# Tuning a minibinder against a nematode BTB domain

The target is a BTB_2 domain-containing protein from Strongyloidea, a group of nematodes, and the sequence used may be just one domain of it. Its binding site includes a strand running from aspartate through alanine and phenylalanine to leucine, along with a neighboring tyrosine, a short stretch of helix and acidic loop residues.

Target sequence: MSVVMLLIGAGDTVLKLNIGGMSFRIRMTSLFSRTEGERLVCLAQLDHDRRVNASDAFLMDSEEYYFERSSFLFDAIFKYYATGQLHRPLDICPQEFANELTFWKIPDKVMSSCCWRGYNQL

Starting binder, 64 residues: MEYRFSASNDRRPIEFERDPDDRSIRDIFREARRLLRRHRARSVEVYRYRGDDGWELLMTVPEN

Computed backbone of the complex, before any changes:
């Protein structure tokens, strides 16, 4: 962690999302701890107007950036940002989960080592 | 309840009115997205009628 991050502090602001009708709040500090390129990391770095244009809609009452994606599949992605670990849910179609990772621009390689290192790679 | 969808092209909106019952955010979004695409609009703003307060902006749907 750089001295600059320690001195200015991580932002305490949350990114307010609505995914398929369900509300999610992700700490900005959790997003900034990831490599640039993931959709939500990029979204967090934009101002409001650009965030609206990068979202499917903006909900005025709740001040949420809306995405027309599965809230059920997003639960694993929310946990990834909350904990740093991505686990593939067992009770879903693997292709559907892969499609969501592609949309959110989360590389397959970030999958938890228990699921990733011995499973699909040499 | 009454919703108004306003599709914007070249800074001049084209308004469409609907009179649906209570609709989910997803249903409202899907209708707005259909209008956005059909009219090739730059955005769709969705308003809800609030009686004395008139029309309240509920949702903004940009082009993608």
């Amino acid at each position: 962690m750089s001295v600059v991050m320690l001195l200015i502090g991580a932002g305490d602001t949350v990114l307010k999302l609505n995914i398929g009708g369900m509300s999610f709040r992700i700490r900005m500090t959790s997003l900034f701890s990831r490599t640039e390129g993931e959709r939500l990391v990029c979204l967090a770095q934009l101002d409001h107007d650009r965030r609206v244009n990068a979202s499917d809609a903006f909900l005025m009452d709740s001040e949420e950036y809306y995405f027309e994606r599965s809230s059920f599949l997003f639960d694993a992605i929310f946990k990834y940002y909350a904990t740093g670990q991505l686990h593939r849910p067992l009770d879903i179609c693997p292709q559907e989960f892969a499609n969501e990772l592609t949309f959110w621009k989360i590389p397959d390689k970030v999958m938890s080592s228990c699921c990733w290192r011995g499973y699909n790679q040499l | 309840m009454e919703y108004r969808f306003s599709a914007s092209n070249d800074r001049r909106p084209i308004e469409f009115e609907r009179d649906p019952d209570d609709r989910s955010i997803r249903d409202i979004f899907r209708e707005a997205r259909r209008l956005l695409r059909r009219h090739r609009a730059r955005s769709v703003e969705v308003y809800r009628y609030r009686g004395d307060d008139g029309w309240e902006l509920l949702m903004t749907v940009p082009e993608n």

All structures and effects described here were computed, with designs judged at their predicted interfaces, and none was measured.

The starting binder met the target with its first helix and fourth strand. On the helix, I25 lay against target L59 and Y66, and F29 against target D56, A57, Y66 and E68. Binder R26 touched target G20 and, like binder R30, formed a salt bridge with target E68.

On the strand, binder L58 and T60 made backbone hydrogen bonds with target M60 and F58, respectively. Binder L57 rested on target M60, binder M59 on target A57 and L59, and binder P62 on target V52 and N53. Binder E56 sat near the like charge of target D61, and the terminal N64 hydrogen-bonded to target D56.

Each round mutated the best design so far and was compared with it. Mutations always refer to the binder.

## The helix and the paired strand

Round 1 introduced R26Y+V61N+N64R and scored far below the starting design. The variant could not be placed confidently on the target, so its contacts are unknown. Tyrosine cannot reproduce the salt bridge from R26 to target E68, and the mutations also replaced N64's hydrogen-bonding amide and made position 61 polar. Any of these could have mattered.

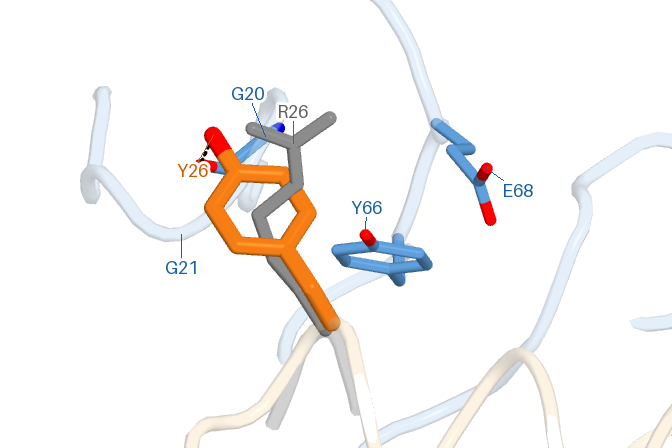
R26Y near target G20, G21, Y66 and E68, with the old side chain in gray, the new one in orange and target residues in blue. Only one of the repeated predictions is pictured each time, with dashes for its possible hydrogen bonds; the text counts only contacts that most of the models share.

Round 2, R26V+F29D+T60E, was predicted to impair binding severely, and again no reliable complex emerged. It removed an arginine and an aromatic ring from the helix while adding two negative charges. Aspartate at 29 would face target D56 and E68, making repulsion a plausible contributor.

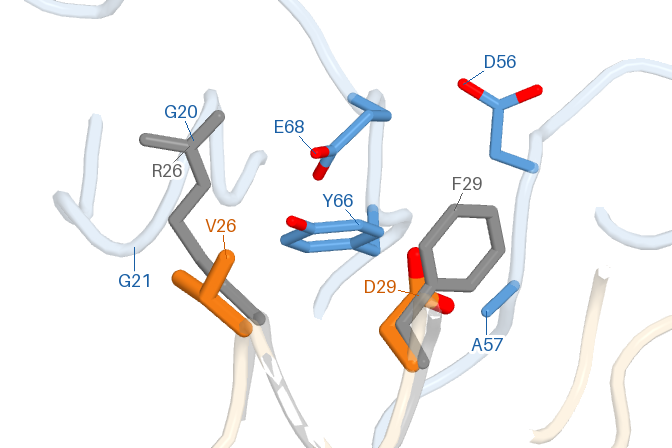
F29D and R26V, laid onto the earlier design's pose, near target G20, D56, A57, Y66 and E68.

With L58Y+T60M, round 3 scored about level with the starting design, which was retained. Both positions kept their hydrogen bonds to target M60 and F58. Those bonds use the backbone, which probably explains why the side chains could change. A new salt bridge from binder R48 to target D61 brought no evident net gain.

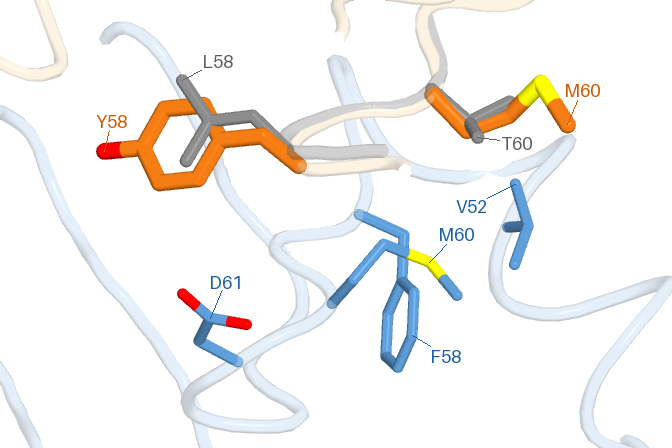
L58Y and T60M with target V52, F58, M60 and D61.

The round 4 variant, F29Y+P62S, was predicted to bind much more weakly. Tyrosine kept all of F29's partners, whereas serine only grazed target V52, N53 and D56, giving up the proline's packing on the target helix. That loss may have been costly, but so may fitting an extra hydroxyl at position 29.

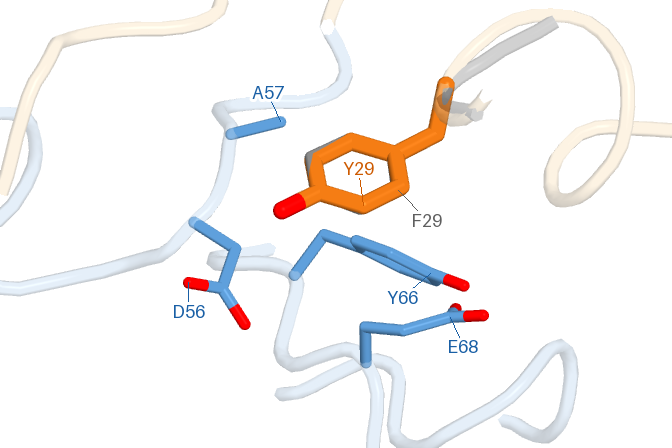
F29Y among target D56, A57, Y66 and E68.

Round 5 combined F29H+E56H+N64H and was less likely to bind, by the model. H29 hydrogen-bonded to target E68 and the backbone of D56, but left A57. The like-charge pairing at binder position 56 disappeared, and H64 still bonded to target D56. Elsewhere, binder R50 gained a salt bridge with target D61 and binder R30 packed against E68, while R26 left target G20. The new polar contacts may have been poor compensation for phenylalanine's nonpolar surface.

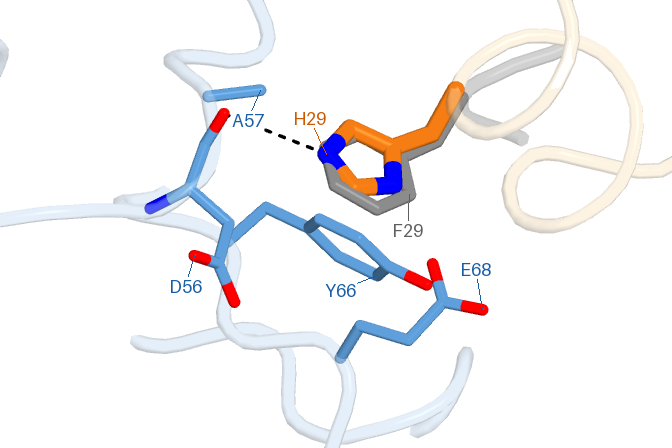
F29H beside target D56, A57, Y66 and E68.

## The helix residues facing the target's acids

In round 6, R30Y+R33E+L58R scored below the starting design. Y30 exchanged the salt bridge with target E68 for packing and a hydrogen bond, and R58 kept the backbone bond to target M60. Binder R33 had only brushed E68, and glutamate there made no lasting contact. Removing two positive charges and adding a negative one may have suited this acidic patch poorly.

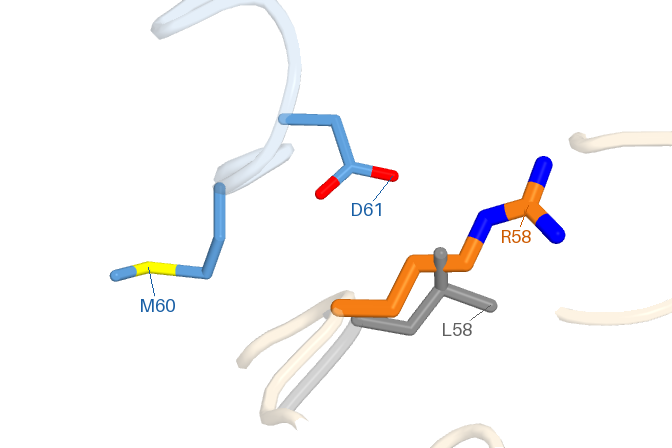
L58R next to target M60 and D61.

Round 7 tried F29I+R30I+L58Y, which was predicted to impair binding. I29 reached target A57 and Y66 but no longer D56 or E68, I30 lost touch with the target, and Y58 kept its backbone bond. Binder R26 shifted its packing from target G20 to E68, and binder M59 left A57. Salt bridges appeared from binder R33 to target D56 and from binder R48 to D61, but apparently could not offset the reduced reach at 29 and 30.

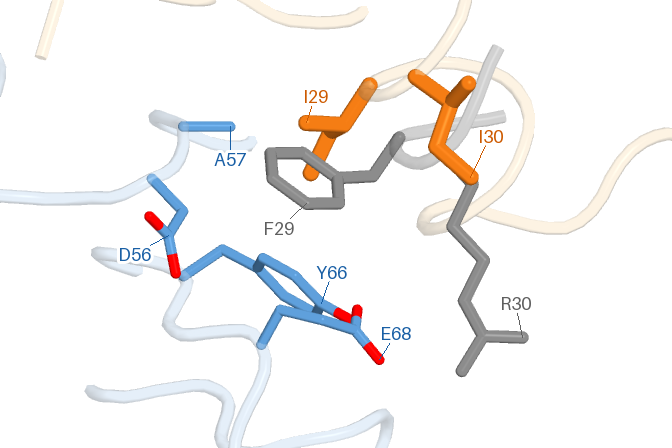
F29I and R30I facing target D56, A57, Y66 and E68.

## The fourth strand and its surroundings

Round 8 brought P20L+L57G+N64F. It was predicted to bind more tightly and became the best design so far, carrying all three mutations forward. Position 20, in the second strand, had no steady target contact before or after. G57 only skimmed target M60 and D61, F64 lost the hydrogen bond to target D56, and binder M59 no longer packed on A57. These contacts do not explain the gain, though they suggest that the L57 packing and N64 bond were dispensable.

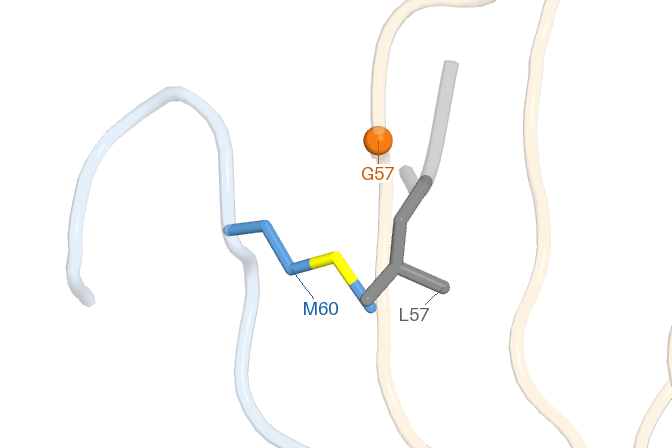
L57G beside target M60.

Round 9 added R26L+R30Q+V61I and scored far below the round 8 design. L26 lay against target G20 and Y66, Q30 hydrogen-bonded to E68, and I61 packed on A57, which valine had hardly reached. Both salt bridges to target E68 were gone, however. Leaving that carboxylate without either arginine is a likely cause, though the bulkier residue at 61 may share the blame.

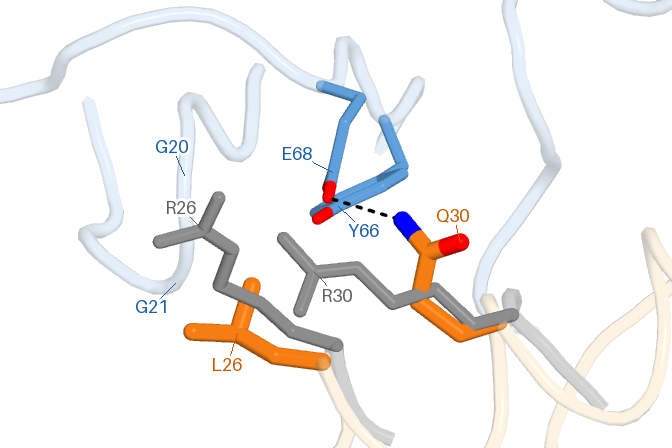
R26L and R30Q near target G20, G21, Y66 and E68.

The model rated round 10, I25P+L58K+M59A, much less likely to bind. P25 lost the contacts with target L59 and Y66, and A59 was too short to do more than graze the target strand. Binder F29 moved toward target L59 and away from D56 and E68, and binder R30 lost its salt bridge. K58 kept the backbone bond and paired with target D61, but stripping the hydrophobic cover from target L59 probably outweighed this.

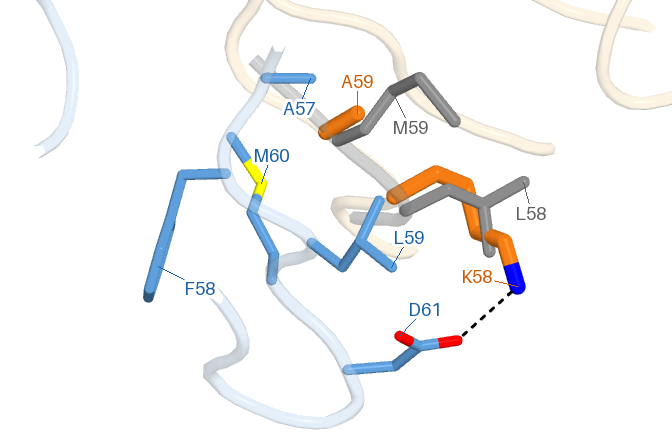
L58K and M59A along target A57, F58, L59, M60 and D61.

For round 11, E45P+M59L+V61I, the predicted loss of binding was large, and no trustworthy pose was found. Binder E45, in the third strand, had made only glancing contact with target M60. Proline there could disrupt the binder's own sheet, while leucine at 59 and isoleucine at 61 might fit the target strand poorly despite being conservative changes.

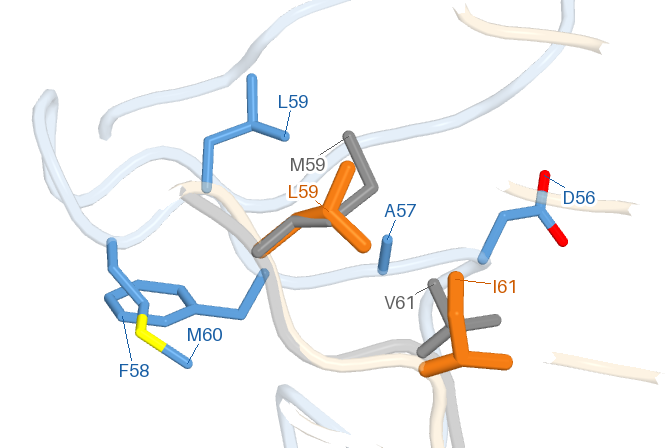
M59L and V61I alongside target D56, A57, F58, L59 and M60.

## The helix and the binder's supporting sheet

Round 12 paired E17D+R30Y and was predicted to improve binding, so both mutations joined the best design so far. Position 17, in the second strand, stayed clear of the target. Y30 packed against target E68 in place of the salt bridge, and binder R33 formed a salt bridge with target D56. R30Y had also appeared in round 6, where R33 was replaced. Tyrosine may therefore work best with R33 present, although the other mutations differed too.

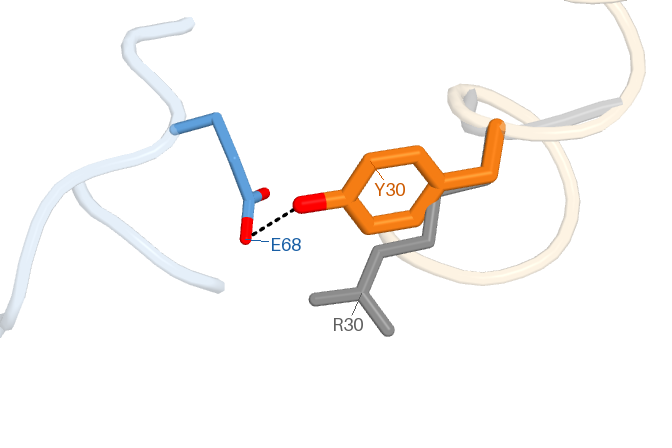
R30Y next to target E68.

In round 13, M1P+F16V left predicted binding essentially unchanged and was not kept. These positions lay in the first and second strands, and neither held a contact with the target before or after, consistent with the neutral result.

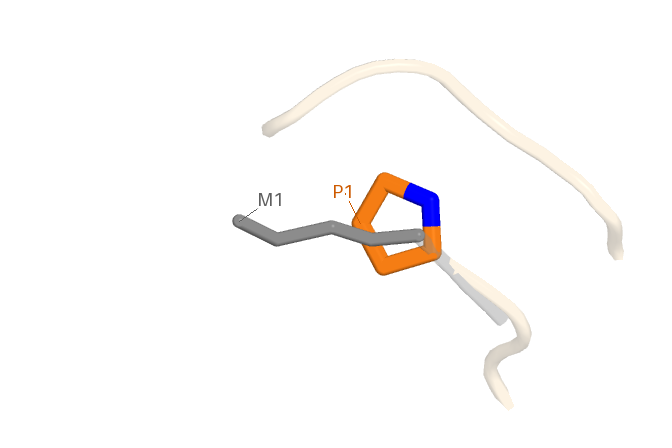
M1P, with no target residue close enough to be drawn.

Round 14 made Y30R+E45N+M59E and scored far below the round 12 design, with no dependable placement on the target. Arginine at 30 had been compatible with earlier complexes, and E45 had scarcely met the target. That leaves M59E as the main suspect, since it would put a charge where methionine had covered the hydrophobic target L59.

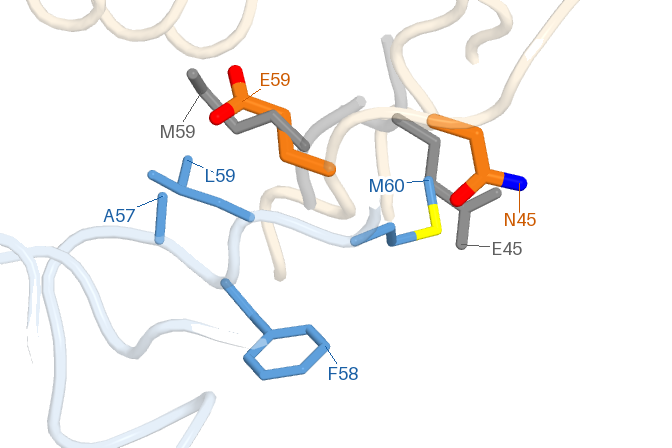
M59E and E45N near target A57, F58, L59 and M60.

With I25F+R26S+F29R in round 15, the binder was predicted to bind far more weakly. F25 kept the contacts with target L59 and Y66. R26 had by now both packed against and salt-bridged target E68, whereas serine offered only a hydrogen bond. R29 formed salt bridges with target D56 and E68, bonded to the D56 backbone and still touched Y66, but lost A57. Binder Y30 and R33 also lost their contacts. Charge pairing at 29 seemingly could not replace the original arrangement of the helix.

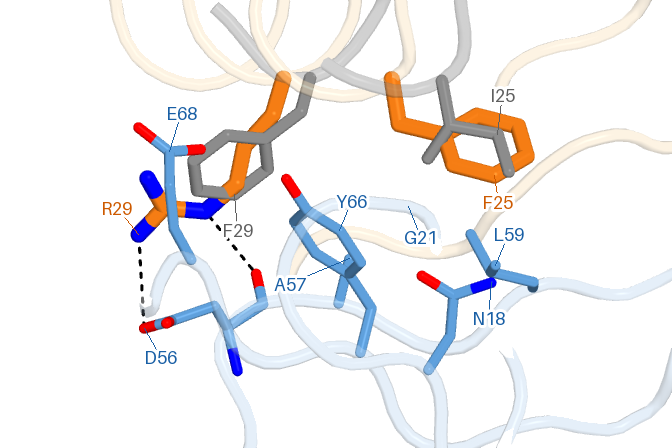
F29R and I25F with target D56, A57, L59, Y66 and E68.

## The strand edge and the target helix

Round 16, L58Y+P62V, was less likely to bind, according to the model. Y58 kept its backbone bond and leaned on target D61, which also gained a salt bridge from binder R48. V62 touched target V52 and N53, where proline in the best design so far reached only N53. Despite these additions, the bridge from binder R33 to target D56 was lost. Since L58Y was tolerated in round 3, losing proline's rigidity is a plausible, unproven explanation.

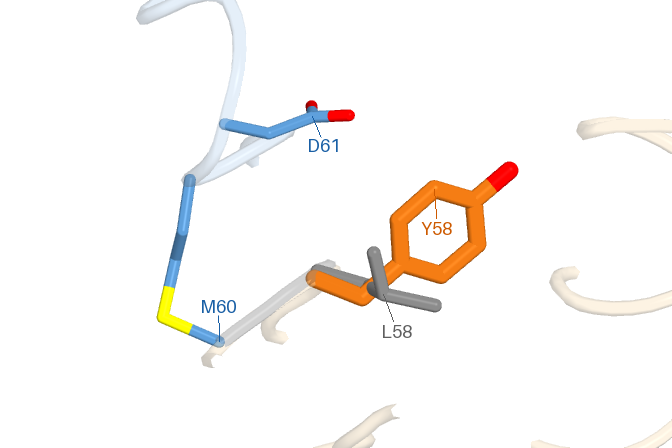
L58Y beside target M60 and D61.

Round 17 tested L58R+V61F and was predicted to impair binding greatly, yielding no credible complex. R58 had preserved the backbone pairing in round 6, so suspicion falls more on F61. A large ring might not fit where valine had sat lightly against target D56 and A57.

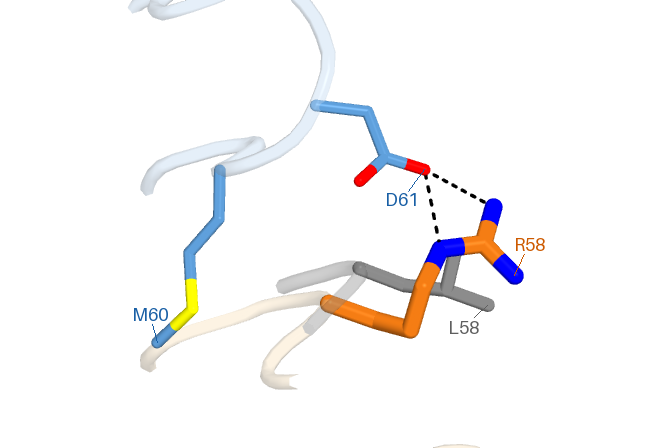
L58R near target M60 and D61.

## What the target wants from a binder

The best design overall came from round 12 and carried E17D+P20L+R30Y+L57G+N64F. It scored above the starting design and had a confidently predicted interface.

Final binder: MEYRFSASNDRRPIEFDRDLDDRSIRDIFYEARRLLRRHRARSVEVYRYRGDDGWEGLMTVPEF

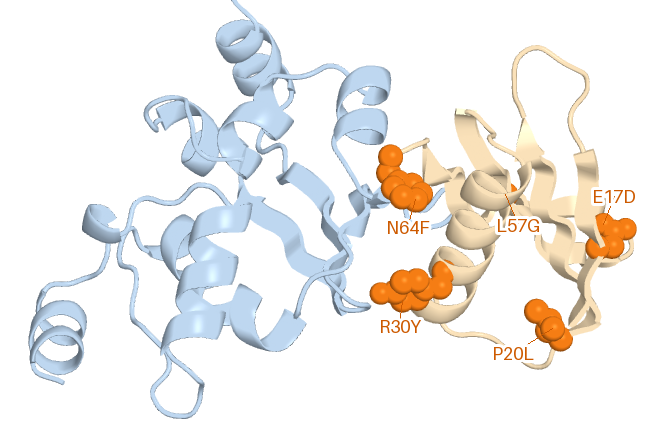
The final complex, with the target in pale blue, the binder in pale orange and side chains that differ from the start as orange spheres.

Mutations always came in groups, so preferences at single positions are inferences. The predictions favor a hydrophobic center, with binder I25 and M59 covering target L59, and binder F29 spanning target D56, A57, Y66 and E68. Every variant that replaced one of these three scored lower, even when the replacement was chemically similar.

At the acidic rim, they favor arginine at binder position 26 for target E68 and at 33 for target D56, with tyrosine at 30 resting against E68. Along the strand, they favor backbone hydrogen bonds from binder positions 58 and 60 to target M60 and F58, with some freedom in those side chains. Valine at 61 and proline at 62, beside target N53, are best kept.

The predictions argue against acidic residues on the helix face, proline at 25, a tiny or charged residue at 59, and larger or polar residues at 61. Extra salt bridges to target D61 never accompanied an improvement and do not appear to justify disturbing the hydrophobic center.